The target is an NfeD-like C-terminal domain-containing protein from a Chloroflexota bacterium: MLRQAESSESFSLQDMVGSTGRVSVAIPANKFGTVMISFAGASHNMTATADDEIAAGKQVKVVSVAGTNLVVTPTSVATNEGARSDA

The starting design is a 67-residue minibinder: SLSDMTAEELKKLTAILAQGLLDLAEIIEAAKKSGKVSKKTVKTLESIYRDLNDIAPKVFKAYIAAQ

This is the structural model for those sequences.
Amino acid sequence: MLRQAESSESFSLQDMVGSTGRVSVAIPANKFGTVMISFAGASHNMTATADDEIAAGKQVKVVSVAGTNLVVTPTSVATNEGARSDA
Amino acid sequence: SLSDMTAEELKKLTAILAQGLLDLAEIIEAAKKSGKVSKKTVKTLESIYRDLNDIAPKVFKAYIAAQ
């Protein structure tokens, strides 16, 4: 059952925080789906959860890691809010 | 009752369930593409996925609370 990170370099899952990817299997609110995250030159298929439902195909960002699960948020929802500090 | 499990036990159980959901999603995708698995069977597999996804978040929440 060794299918994630088969071709990736050494890394901890915490290093994936801030990485972006796309939802493969839809994430129901507070349940699990799957995401494909580009990180360290490889694609990583991981389980993920989110506060709100995220449909398959949506772009997401890893905001934290809990065990082997990623916590993600839609990037379109947070497009530039973290970068704008003038208000 | 999951509240009497240790954080380490809950972490392991969450990892098992998460890997199972990941593998089952791949099995379902392959079944859809192969054409050798009936659509009724695919829907049954999808129902199993949903049932696991009712259970796995409860274990995950217990792990988070124990951490």

The site combines strand residues of the target, including Val25, Asn45 to Thr47 and Asn69, with loop residues such as Lys31, Phe32 and Thr68. The binder covers it with two helices. All structures and binding effects described here are computed, and none is measured. Each trial modifies the working design, the best so far, and its replacements are carried forward only if it ranks higher.

## Trial 1: A18E and Q19K

With A18E and Q19K in the first helix, predicted affinity is much lower. Binder Ala18 lies against target Thr47; glutamate keeps that contact and adds hydrogen bonds to target Thr68 and Asn69. Neither glutamine nor lysine at binder position 19 engages the target steadily. The new bonds may not repay the cost of stripping water from a carboxylate, although the two replacements cannot be judged separately.

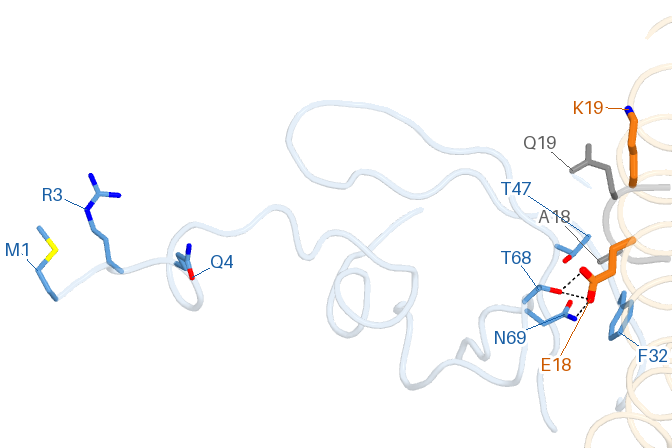
A18E and Q19K near target Thr47, Thr68 and Asn69, with old side chains in gray, new ones in orange and target residues in blue. Dashes in these pictures mark polar contacts in a single prediction; the discussion ignores those that don't recur across predictions.

## Trial 2: N53Q

N53Q, in the second helix, is strongly disfavored by the calculation. Binder Asn53 rests against target Phe32 and hydrogen-bonds to its backbone, whereas the glutamine variant cannot be placed reliably on the target. Glutamine offers the same amide one carbon farther out, which suggests that the reach of this side chain matters as well as its chemistry.

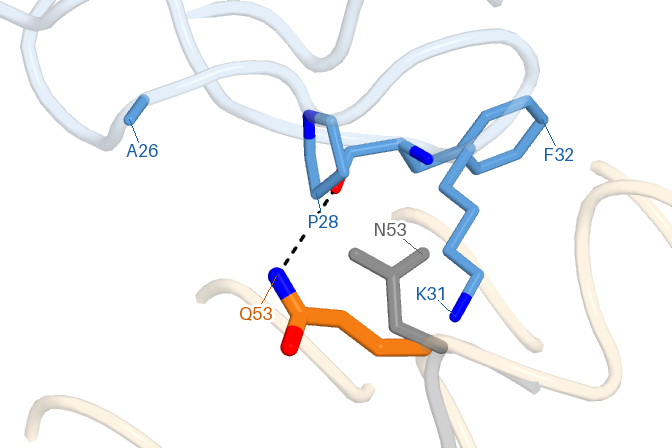
N53Q beside target Pro28, Lys31 and Phe32.

## Trial 3: Y63E

The replacement Y63E is expected to reduce affinity. Near the end of the second helix, the ring of binder Tyr63 covers target Ala66 and Gly67, while glutamate only grazes Gly67. These small residues offer no positive charge, so a broad ring probably suits them better than a carboxylate does.

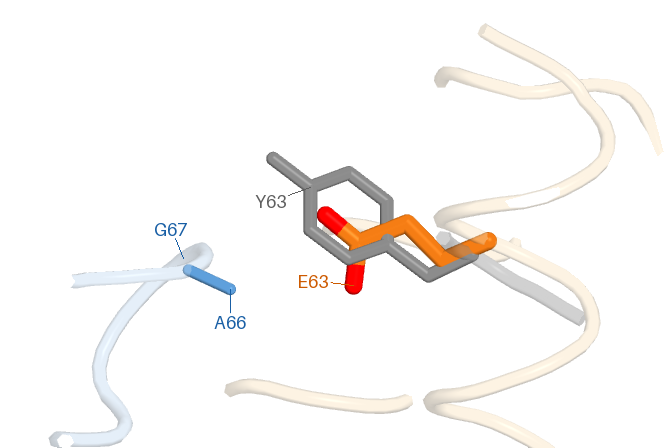
Y63E with target Ala66 and Gly67.

## Trial 4: A15I

A15I ranks far lower than the working design. Binder Ala15, in the first helix, makes only marginal contact with target Thr68, and with isoleucine the binding arrangement becomes uncertain. A light contact need not mean spare room: the branched side chain may crowd the target loop.

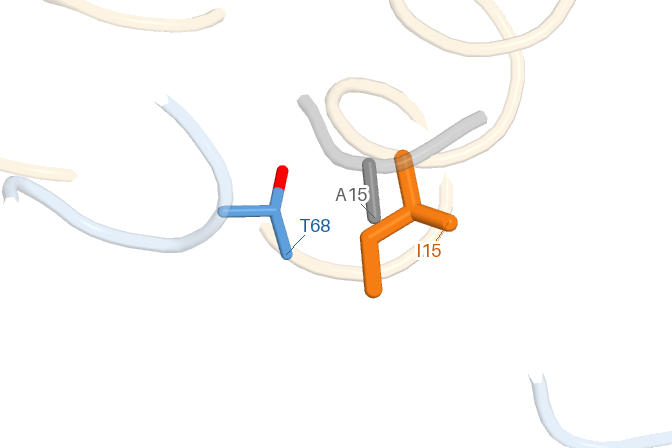
A15I next to target Thr68.

## Trial 5: L22I and D54L

Together, L22I and D54L are inferior by the score. Binder Leu22 spans target Thr34, Asn45, Met46 and Thr47, and isoleucine, which branches closer to the backbone, misses Thr34. On the second helix, binder Asp54 forms a salt bridge with target Lys31, which uncharged leucine merely brushes. Either loss could account for the result.

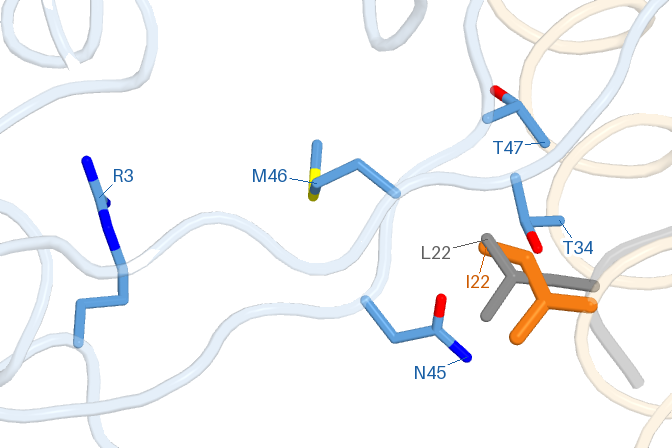
L22I with target Thr34, Asn45, Met46 and Thr47.

## Trial 6: T14D and I64L

Combining T14D with I64L is expected to enhance affinity greatly, and the variant becomes the working design. Binder Thr14 only skims target Phe32 and Asn69, but aspartate hydrogen-bonds to Asn69, whose amide is a natural donor for a carboxylate. Binder position 64 stays in faint contact with target Ala66, and binder Pro57 gains contact with target Phe32.

The hydrogen bond is the most visible explanation. However, leucine also favors a helix more than isoleucine does, and the gain belongs to the pair.

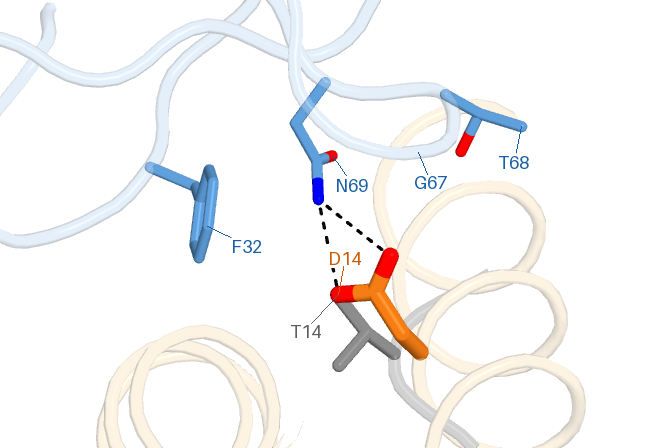
T14D among target Phe32, Gly67, Thr68 and Asn69.

## Trial 7: Y49A and F60V

Predicted affinity falls sharply with Y49A and F60V. In the working design, binder Tyr49 lies against target Val25, and binder Phe60 against target Phe32, Ala66 and Asn69. The variant has no dependable docking position. Removing both rings from the second helix presumably leaves too little nonpolar surface, though their separate contributions are unknown.

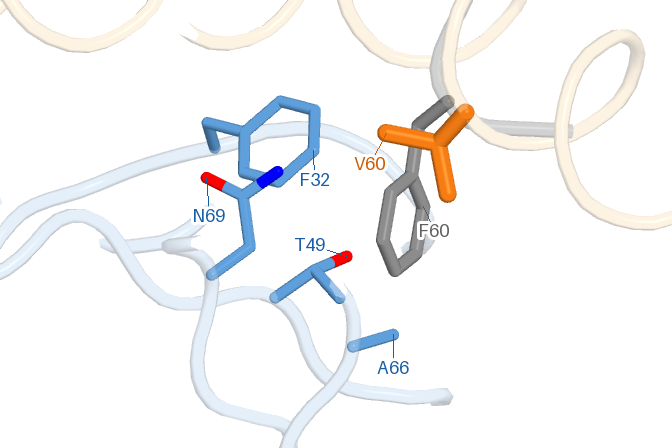
F60V, overlaid on the earlier design's pose, with target Phe32, Thr49, Ala66 and Asn69.

## Trial 8: L22Q and A56K

The calculation strongly disfavors L22Q with A56K. Binder Leu22 normally covers target Thr34 and Asn45 to Thr47, and binder Ala56 sits against target Phe32. With both replaced, the model finds no convincing placement. A long, charged lysine may fit poorly where a methyl group meets the ring, but the polar glutamine could also be responsible.

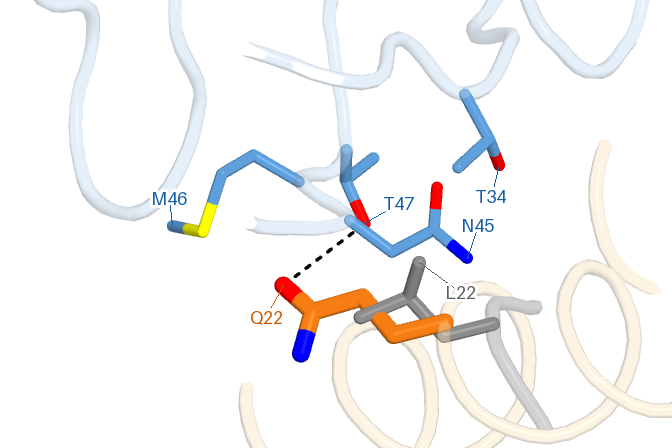
L22Q with target Thr34, Asn45, Met46 and Thr47.

## Trial 9: L22Q and P57Y

Pairing L22Q with P57Y leaves predicted affinity about the same, so neither is kept. Binder Gln22 loses target Thr34 but still touches Asn45 and Met46, hydrogen-bonding to the Asn45 backbone and, through its own backbone, to target Thr47. Binder Tyr57 retains the proline's contacts with target Lys31 and Phe32 and extends to Asn30.

Elsewhere, binder Asp14 and Ala15 gain hydrogen bonds to target Thr68, while binder Phe60 loses target Asn69. Gains and losses may cancel, but glutamine at position 22 can evidently be accommodated in this combination.

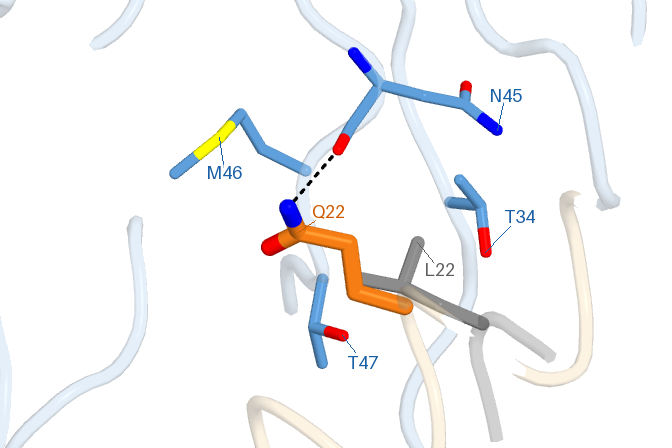
L22Q beside target Thr34 and the strand from Asn45 to Thr47.

## Trial 10: A25L

A25L ranks higher and is carried into the working design. Binder Ala25, in the first helix, scarcely reaches target Val25, whereas leucine settles against it. Filling a gap between nonpolar side chains with a residue well suited to a helix is the likely benefit. The design improves even though binder Leu22 gives up contact with target Thr34 and Asn45.

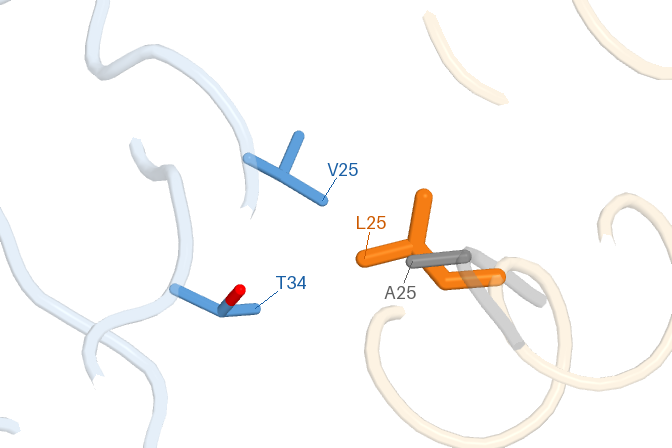
A25L with target Val25 and Thr34.

## Trial 11: L22Q and F60N

The pair L22Q and F60N is markedly inferior by the score. Binder Leu22 now touches target Met46 and Thr47, and glutamine keeps only Thr47. Binder Phe60 reaches target Phe32, Thr49, Ala66 and Asn69; asparagine loses Thr49 and Asn69 while adding a hydrogen bond to the Ala66 backbone. Binder Asp14 also switches its hydrogen bonding from target Asn69 to Thr68. The new polar contacts appear to be a poor exchange for the lost packing.

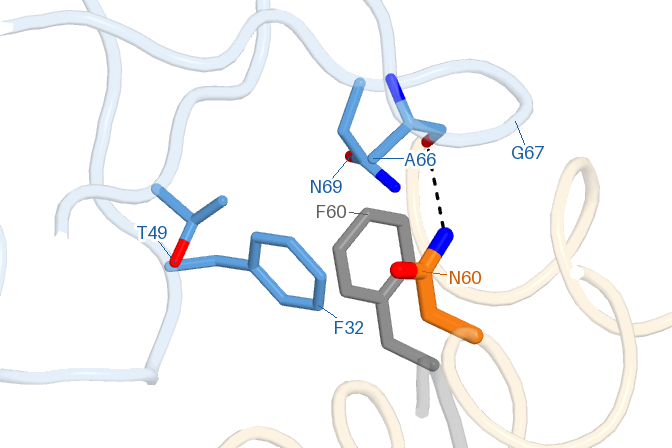
F60N among target Phe32, Thr49, Ala66 and Asn69.

## Trial 12: L22Q and N53L

With L22Q and N53L, the design ranks far lower. The working design holds target Met46 and Thr47 through binder Leu22, and target Phe32 through binder Asn53, but the variant's placement is unresolved. Leucine resembles asparagine in shape yet lacks an amide to bond with the target backbone. That is a plausible cost, though it cannot be separated from the change at position 22.

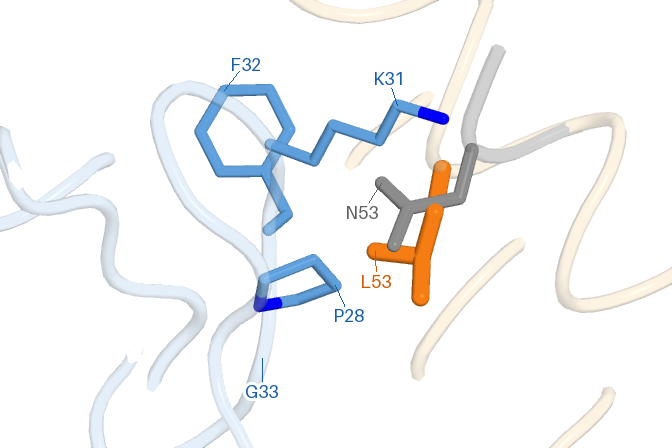
N53L, superimposed on the earlier design's pose, near target Lys31, Phe32 and Gly33.

## Trial 13: A18V

A18V makes little difference to predicted affinity, and alanine stays. Binder Ala18 is now only loosely in contact with target Thr47, Thr68 and Asn69, while valine fits against target Phe32 and Thr47. A small nonpolar side chain thus seems acceptable here, with the extra packing perhaps offset by valine's weaker preference for a helix.

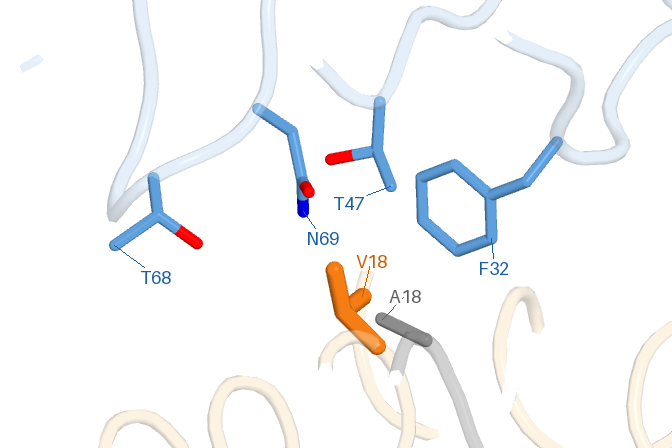
A18V among target Phe32, Thr47, Thr68 and Asn69.

## Trial 14: A18T and F60Y

Introducing A18T and F60Y is expected to reduce affinity substantially. The light contacts of binder Ala18 and the broad ones of binder Phe60 give way to an uncertain binding arrangement. Threonine is about the size of the tolerated valine but carries a hydroxyl, and tyrosine adds a hydroxyl to the ring lying against target Phe32, Thr49, Ala66 and Asn69. Either group might be buried without a partner.

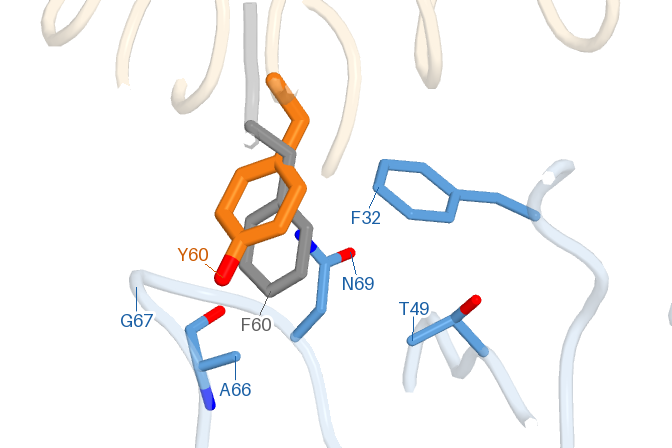
F60Y with target Phe32, Thr49, Ala66 and Asn69.

## Trial 15: L64M

Predicted affinity is much lower with L64M. Binder Leu64, near the end of the second helix, just grazes target Ala66, and the longer methionine makes firmer contact. Binder Leu22 regains target Asn45, while binder Phe60 loses target Asn69. The binder may be shifting to accommodate methionine, but these small changes do not clearly explain so large a drop.

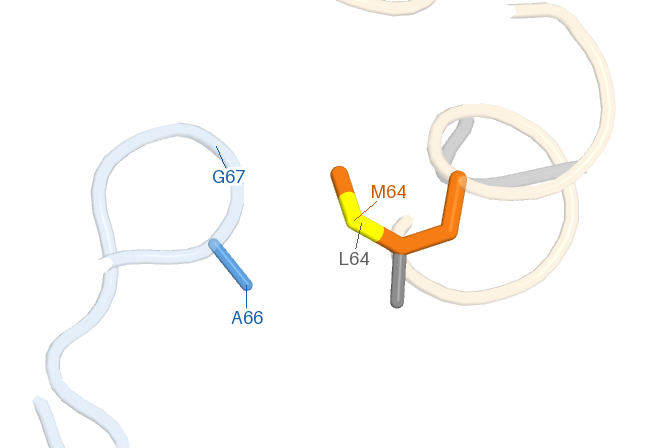
L64M next to target Ala66 and Gly67.

## Trial 16: L22Q

On its own, L22Q is heavily disfavored by the calculation. Leucine holds target Met46 and Thr47, whereas the glutamine variant cannot be positioned with confidence. This replacement could therefore account for the declines in trials 11 and 12 without its partners. Its tolerance in trial 9, alongside binder Tyr57 and before A25L, suggests that the cost of a polar side chain here depends on the surrounding interface.

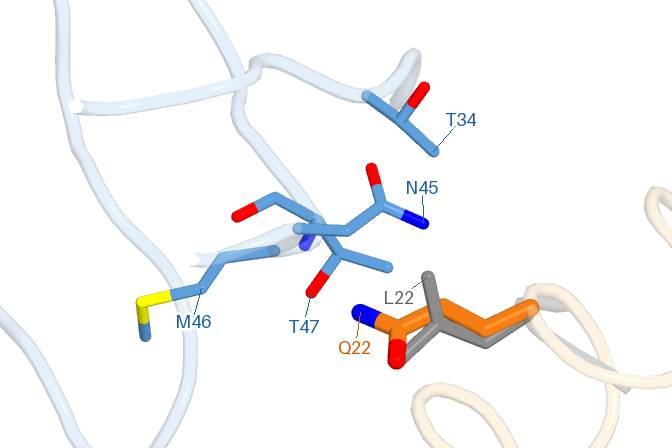
L22Q, laid onto the earlier design's pose, with target Thr34, Asn45, Met46 and Thr47.

## Trial 17: L64F

L64F proves far inferior by the score. Like methionine, phenylalanine turns the binder's faint contact with target Ala66 into a fuller one, and binder Leu22 again picks up target Asn45. The contacts alone do not explain the penalty, although both results are consistent with a position that accepts little more length or bulk than leucine provides.

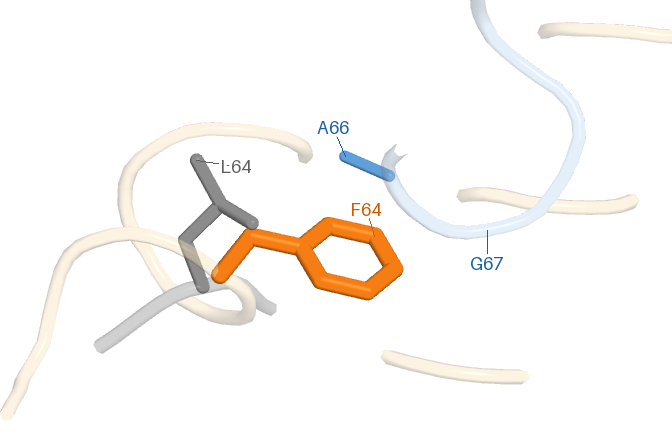
L64F beside target Ala66 and Gly67.

## Trial 18: A18N

The replacement A18N ranks much lower. Where binder Ala18 makes only light contacts, asparagine presses against target Thr47 and hydrogen-bonds to target Thr68 and Asn69. Binder Asp14 also gains a bond to Thr68. This echoes glutamate in trial 1, now without a charge or a second replacement. Since valine is tolerated, the likely difficulty is burying a polar group at this position, even one that finds partners.

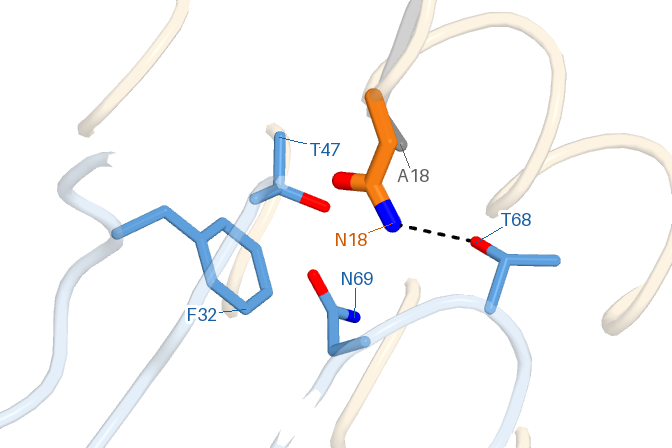
A18N among target Phe32, Thr47, Thr68 and Asn69.

## Trial 19: N53S and L64M

Together, N53S and L64M are expected to reduce affinity greatly. The working design has binder Asn53 bonded to the backbone of target Phe32 and binder Leu64 close to target Ala66, but the variant yields no reliable complex. Serine may be too short to preserve the hydrogen bond. L64M is strongly disfavored alone, however, so this trial says little about serine itself.

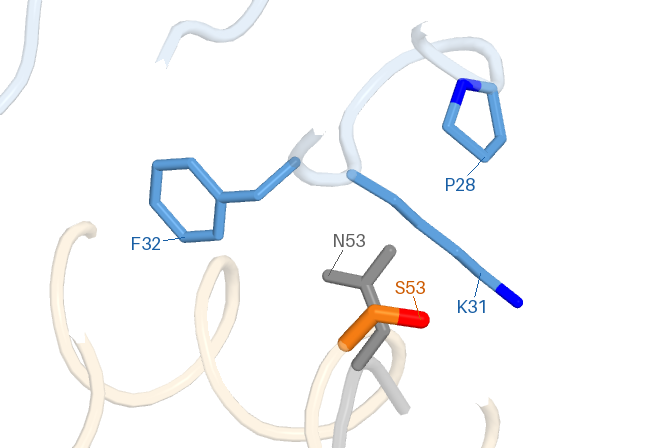
N53S, overlaid on the earlier design's pose, near target Pro28, Lys31 and Phe32.

## The final design

The best design overall comes from trial 10 and carries T14D, A25L and I64L: SLSDMTAEELKKLDAILAQGLLDLLEIIEAAKKSGKVSKKTVKTLESIYRDLNDIAPKVFKAYLAAQ

Its predicted affinity is far higher than that of the starting design, and its interface is modelled with confidence.

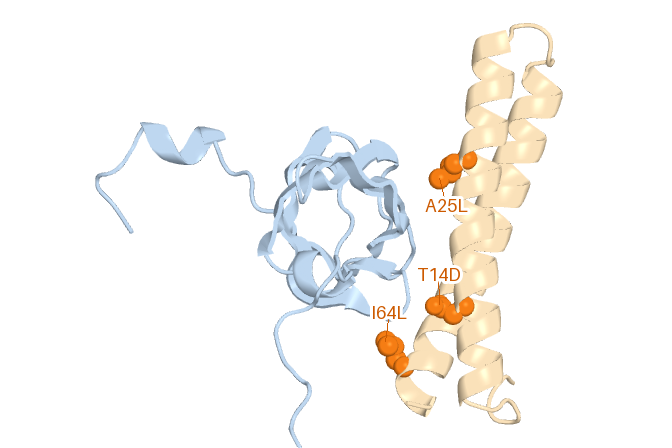
The final complex, with the target in pale blue, the binder in pale orange and side chains that differ from the start as orange spheres.

## What the target wants from a binder

The predictions favor an interface built around target Phe32, enclosed by binder Leu21, Asn53, Ala56, Pro57 and Phe60. Asn53 supplies an amide of suitable length to bond with the Phe32 backbone, which binder Tyr49 also hydrogen-bonds to in the final model. Phe60 extends the packing to target Thr49, Ala66 and Asn69. Every variant altering Tyr49 or Phe60 ranks lower, although each includes a second replacement.

Along the first helix, the calculation favors leucine at position 22 against target Met46 and Thr47, and at position 25 against target Val25. The favored designs pair binder Asp14 with target Asn69 and binder Asp54 with target Lys31, though neither aspartate is tested alone. Near the end of the second helix, tyrosine is preferred to glutamate at position 63, and leucine to methionine or phenylalanine at position 64.

The predictions argue against bulk at binder position 15, a longer amide at 53, polar side chains at 18 and, in most settings, glutamine at 22. Added contacts and hydrogen bonds do not by themselves raise predicted affinity: the side chain must also suit the size and polarity of the space it occupies.